# Designing a minibinder for a cyclophilin TM1367-like protein

The target is a cyclophilin TM1367-like domain-containing protein from Thermofilum.

Target sequence: MIARVGKISRLDYARVARIALEAEWGEVEVEIPERVLREAGLALSEGDSVNVEVAKEAGSLDEWDVVMGGEVYLKASNPFRVYASLGGLQLVLKSERDYERFQVGEKVYVKLRKTR

Starting binder: SSNIILDGELSPVFLEVVNKVLKIYKKELKKDIDKVVDIIVDENMKIVSPDLTDEEVREALAEADKREVKRYLEKLLKNQ

Every structure and outcome here is a computed prediction, and none has been measured.

## The N-terminal strand and its neighbouring loops

Q: In round 1, does the S2L, L10Y variant outperform the starting binder, our first reference, in predicted binding?

A: No, it underperforms by a wide margin. In the reference, binder S2 grazes target W64 and D65, and binder L10 grazes target G87. With both loop residues enlarged, the binder cannot be placed reliably on the target, so there are no new contacts to explain the loss or to single out either mutation.

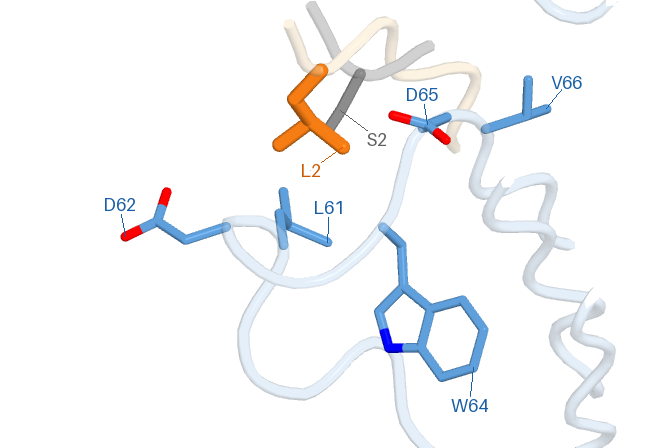
Binder S2L near target L61, W64 and D65, with the old side chain gray, the new one orange and target residues blue. Throughout, dashed lines are the polar contacts of just the one model drawn; the description keeps to bonds found in a majority of the models.

Q: In round 2, is predicted binding stronger or weaker with I4Q and L10R?

A: Weaker. Binder I4, in the strand, forms a backbone hydrogen bond with target V67, whereas Q4 bonds to the backbone of target L61 and W64. Binder R10 bonds to the backbone of target G87, but binder S11 loses its backbone pairing there and binder F14 leaves target G88. The new polar contacts may be displacing more useful ones.

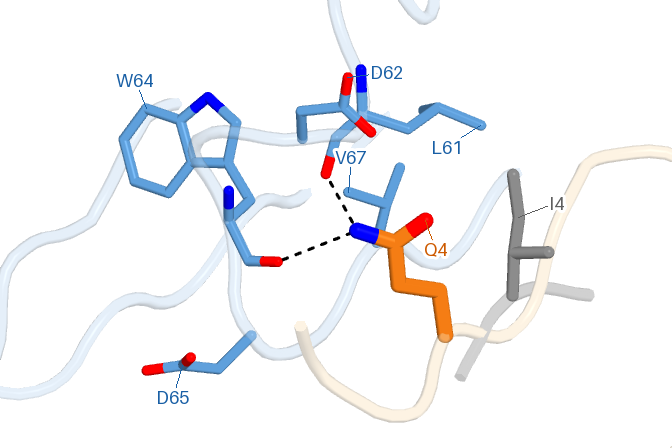
Binder I4Q near target L61, W64 and V67, with the old binder laid onto the new pose.

Q: Do S1G, S2K and N3P improve or worsen predicted binding in round 3?

A: Neither; they look neutral. Binder positions 1 and 2 give up faint contacts around target D65, and the new lysine finds no lasting partner despite the acidic residues nearby. Binder P3 rests on target L61, while binder I4 gains packing against target E39 and A40 and a backbone bond with target D65. The starting binder remains the reference.

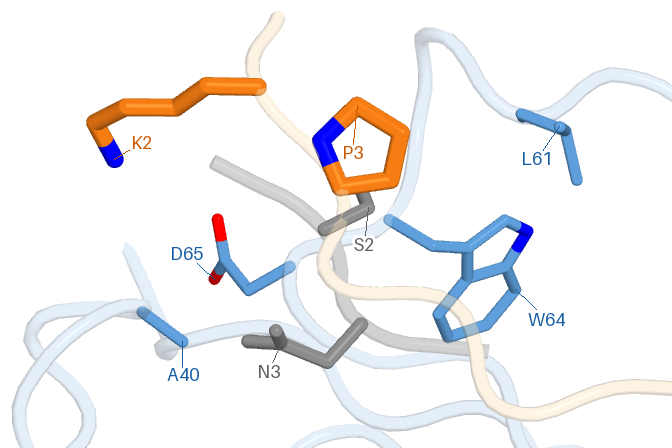
Binder N3P and S2K near target A40, L61 and D65, with the old binder laid onto the new pose.

Q: In round 4, does the I5H, S11T variant retain less predicted affinity than the reference?

A: No, it retains about the same and is not adopted. Binder H5 lies against target L61 and V67, where I5 only brushed V67. Binder T11 keeps serine's hydrogen bonds to target G87 and its contact with target L89, plausibly because the hydroxyl survives. Extra backbone bonds along the strand bring no clear benefit.

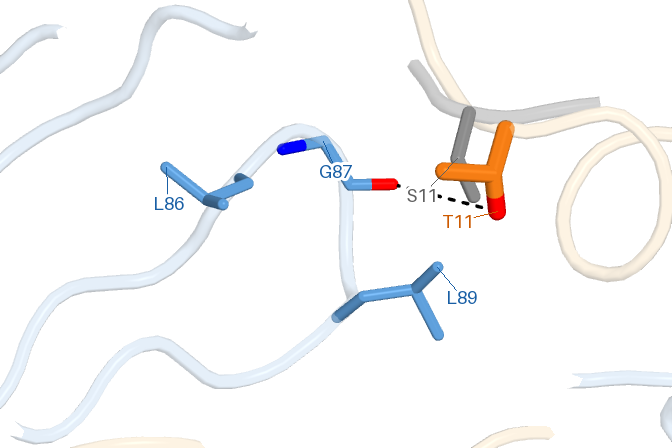
Binder S11T beside target L86, G87 and L89.

Q: Is round 5's I4L, E9L variant expected to keep, gain or lose binding?

A: It is likely to keep it, and the reference stands. Binder position 4 exchanges its backbone bond with target V67 for nonpolar packing against target L61 and V67, perhaps an even trade. Binder position 9 only skims target G87, whether it is charged or hydrophobic.

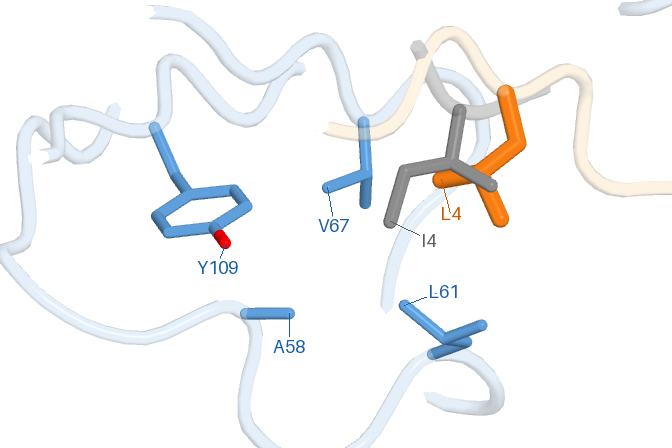
Binder I4L among target A58, L61, V67 and Y109.

## The N-terminus and the helices

Q: In round 6, does the S2N, K46R, V57I variant outperform the reference in predicted binding?

A: No, it underperforms. Binder position 2 stays marginal, and position 46 has no stable contact before or after. Binder V57, in helix 3, sits against target L74 and Y83, but I57 loses both. The pose shifts, and binder A60 and L61 come away from target L74 and Y73, respectively. Disturbed helix packing is a plausible cause, though V57I is not tested alone.

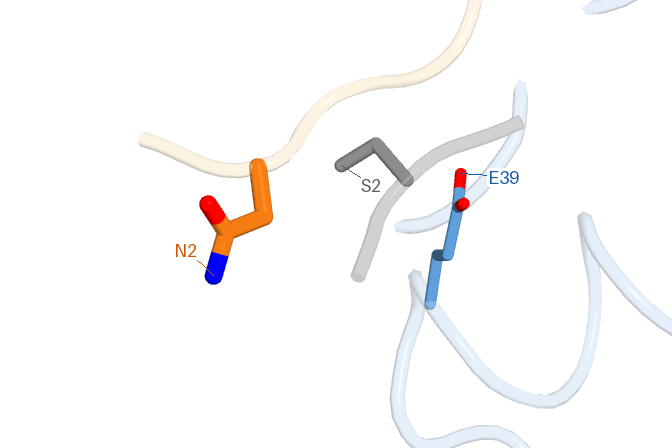
Binder S2N near target E39, with the old binder laid onto the new pose.

Q: Which word fits predicted binding with S2A, D51L and D65E in round 7: stronger or weaker?

A: Neither; it is about equal, so the reference stays. Binder A2 remains peripheral. Binder D51 forms a salt bridge with target R18, which L51 replaces with simple packing. Binder position 65 loses its hydrogen bond to target S85, but binder E68 picks one up. These replacements may offset the losses.

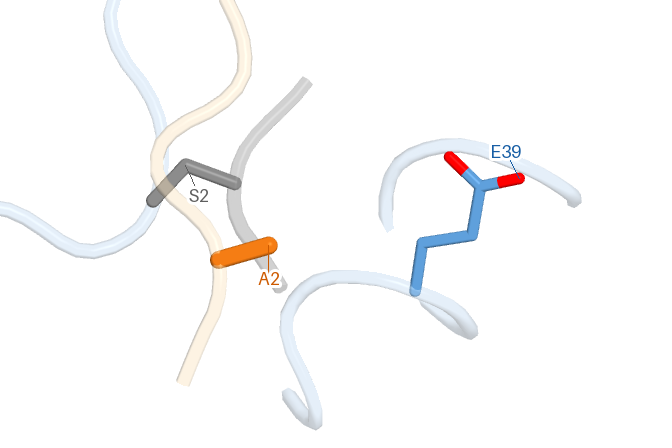
Binder S2A near target E39, with the old binder laid onto the new pose.

Q: Do round 8's mutations, S2Y and D7N, improve or worsen predicted binding?

A: Neither; the pair looks neutral and is not kept. Binder Y2 leans on target E39 and hydrogen-bonds to it, where serine made only glancing contacts. Binder N7 lies against target K107 as D7 did. The backbone bond between binder I4 and target V67 disappears, which may cancel what the tyrosine adds.

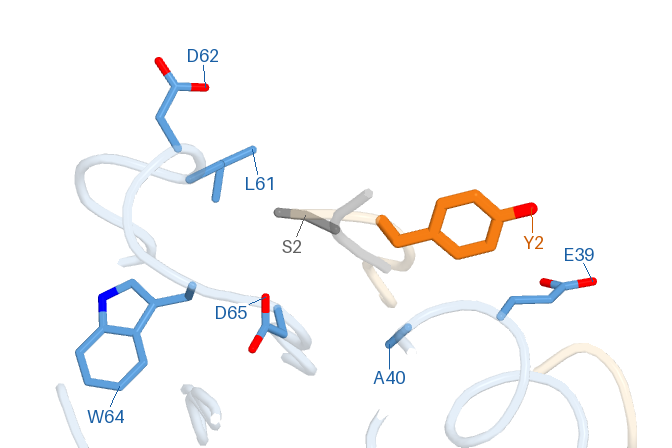
Binder S2Y near target E39, A40, W64 and D65.

Q: In round 9, does the N3F, D65S variant retain less predicted affinity than the reference?

A: No, it holds more and becomes the new reference. Binder N3 hardly reached target D65. F3 nestles against target V36, V66 and M68, and its backbone pairs with target D65 and V67. Binder S1 and S2 also gain bonds to the target backbone, while binder I4 loses its own and binder S65 lets go of target S85. The ring probably anchors the strand in a hydrophobic patch, although the two mutations are not separated.

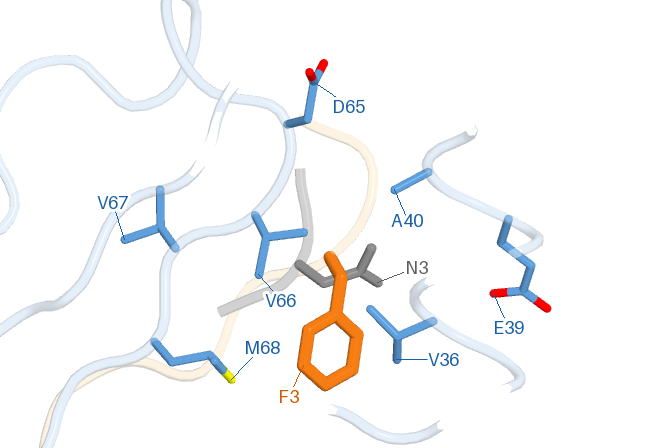
Binder N3F with target V36, D65, V66, V67 and M68.

Q: Is the F3Q, F14M variant of round 10 expected to keep, gain or lose binding?

A: It is likely to lose binding. Binder Q3 abandons the hydrophobic patch and the strand pairing for target L61, and binder S1 loses its hydrogen bonds. In helix 1, binder M14 only brushes target G87 and G88, where F14 rested on G88. This fits a need for a nonpolar anchor at position 3, though F14M may contribute.

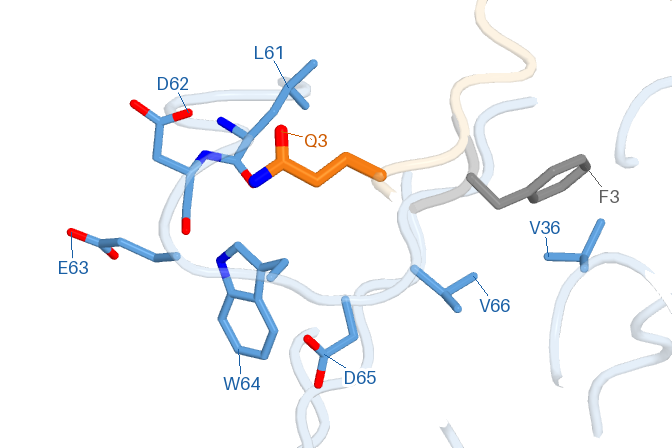
Binder F3Q near target V36, L61, D65 and V66.

Q: In round 11, does the L10M, V57M variant outperform the reference in predicted binding?

A: No, it falls far short. Binder M10 still grazes target G87, and binder M57 still meets target L74 and Y83. Elsewhere, the losses include binder F3 against target V66 and binder E56 against target L74, while binder S49 gains a bond to target R18. These modest changes do not explain so large a drop.

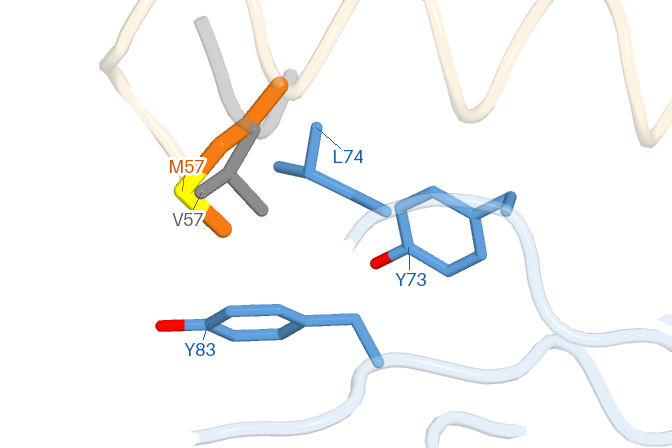
Binder V57M beside target Y73, L74 and Y83.

## The strand's far end, the loops and the helical face

Q: Is predicted binding stronger or weaker with I5A and E68K in round 12?

A: Weaker. In the reference, binder I5 pairs its backbone with target V67 and G69 and covers target M68; A5 hardly engages them. Binder E68 bonds to target S85 and the backbone of G87, whereas K68 finds no steady partner. Binder F3 also slips off target V36 and V66. Either the lost bulk or the lost hydrogen-bond acceptor could be responsible.

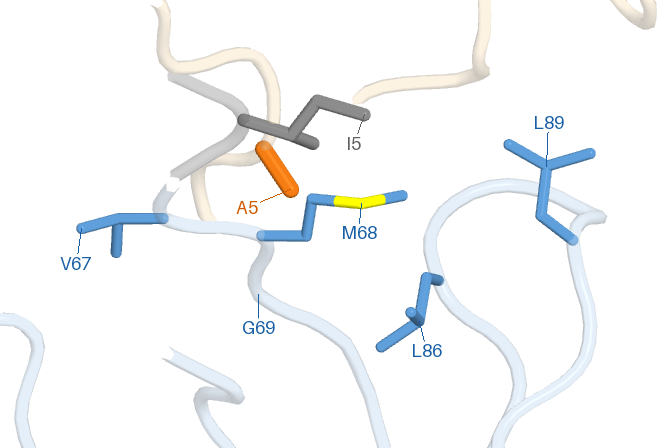
Binder I5A near target V67, M68, G69 and L86.

Q: Do I5V and V57T improve or worsen predicted binding in round 13?

A: They worsen it greatly. Binder V5 keeps the backbone bond with target V67 but leaves target G69 and M68, touching target L61 instead. Binder S1 and S2 lose their bonds to the target backbone. Binder T57 still contacts target L74 and Y83, but brings a hydroxyl to a largely nonpolar surface. A loosened strand and that mismatch may both matter.

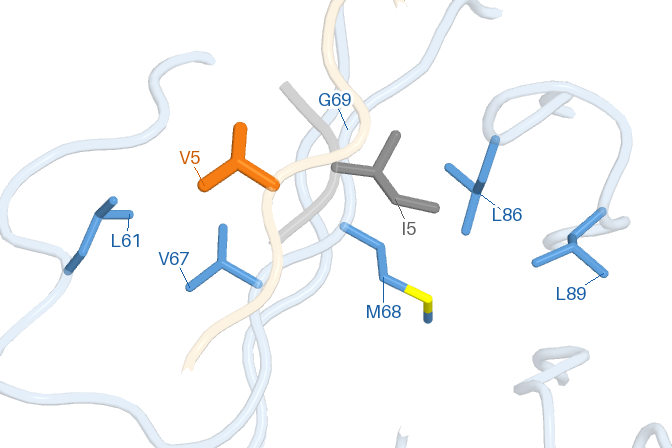
Binder I5V near target L61, V67, M68 and G69.

Q: In round 14, does the D7E, I47V variant retain less predicted affinity than the reference?

A: Yes, it retains less. Binder E7 preserves the salt bridge with target K107 and adds contact with target Y109, while binder V47 stays on target Y13. The local contacts offer little explanation, but binder S1 and S2 again lose their hydrogen bonds, suggesting that even conservative mutations can unsettle the N-terminus.

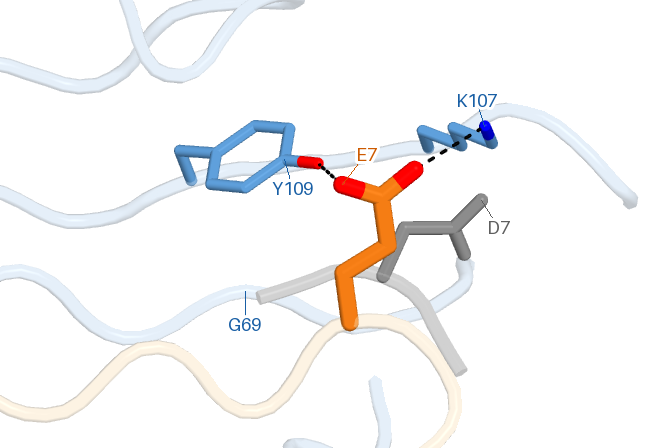
Binder D7E beside target G69, K107 and Y109.

Q: Is round 15's I5L, S49Y variant expected to keep, gain or lose binding?

A: It is likely to gain binding, and it becomes the reference. Binder L5 preserves the backbone bonds with target V67 and G69 and the packing against target M68. Binder S49, in a loop, only skimmed target L11, R18 and E31. Y49 lies against target E31 and Q90 and hydrogen-bonds to E31 and the backbone of target G88. Tyrosine's reach and polar tip seem the likelier source of the gain, but I5L may share in it.

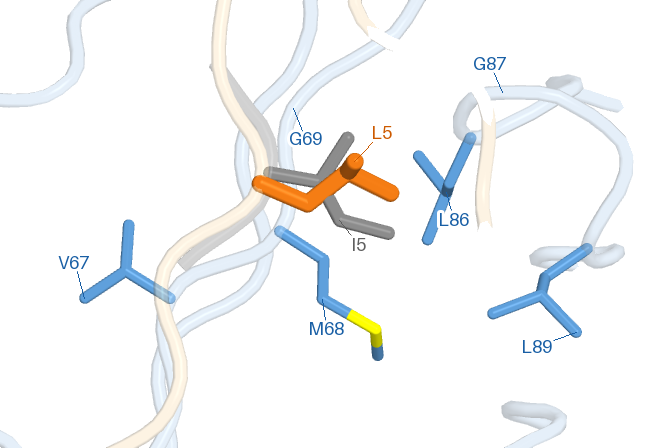
Binder I5L near target V67, M68, G69 and L86.

Q: In round 16, does the L6P, I47K, L61S variant outperform the reference in predicted binding?

A: Yes, it outperforms, and all three mutations are carried forward. Binder P6 makes only slight contact, as L6 did, and binder K47 rests on target Y13 like the isoleucine before it. Binder S61 stays against target Y73 and turns packing with target Q90 into a hydrogen bond. Binder L5 now reaches target L86, and binder V48 reaches target Y13. A hydroxyl suited to the glutamine, or a loop stiffened by proline, could account for the gain.

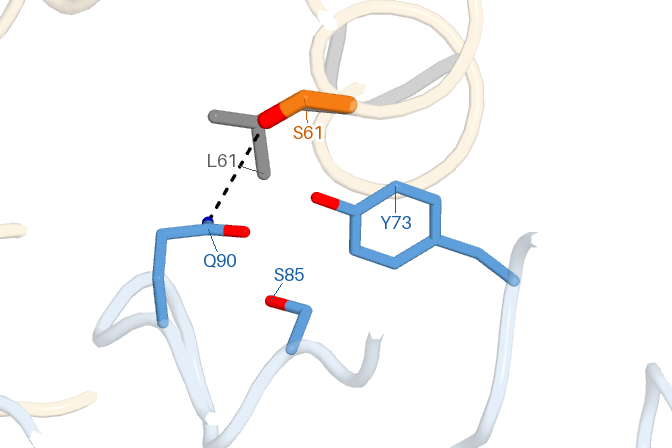
Binder L61S beside target Y73, S85 and Q90.

## What the target wants from a binder

The round 16 design is the best overall, with predicted binding far better than the start. It carries N3F, I5L, L6P, I47K, S49Y, L61S and D65S.

Final binder: SSFILPDGELSPVFLEVVNKVLKIYKKELKKDIDKVVDIIVDENMKKVYPDLTDEEVREASAEASKREVKRYLEKLLKNQ

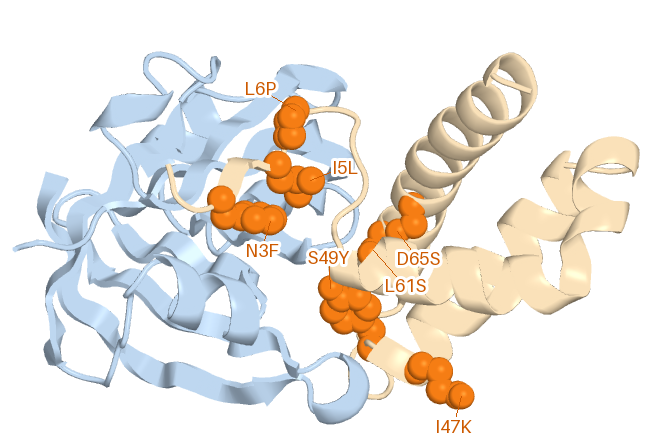
The whole final complex, with the target pale blue, the binder pale orange and side chains that differ from the start as orange spheres.

The predictions favor a binder strand whose backbone pairs with target D65, V67 and G69. Its preferred anchors are phenylalanine at binder position 3, against target V36, V66 and M68, and leucine or isoleucine at position 5, over target M68. Further along, the best design keeps binder D7 for a salt bridge with target K107, a small hydroxyl residue at binder position 11 beside target G87, and binder F14 on target G88.

Across the helical face, they favor nonpolar packing by binder V48 on target Y13 and A14, and by binder V57, A60 and A64 on the patch formed by target Y73, L74 and Y83. Polar partners surround this packing: binder Y49 for target E31 and G88, binder S61 for target Q90, binder R67 for target E71, and binder E68 for target S85 and G87.

They disfavor variants that put glutamine in place of binder F3, shrink position 5, reverse the charge at position 68 or detach the N-terminus. Every variant replacing binder L10 or V57 also fares worse. Because the mutations always come in groups, each of these single-position preferences remains an inference.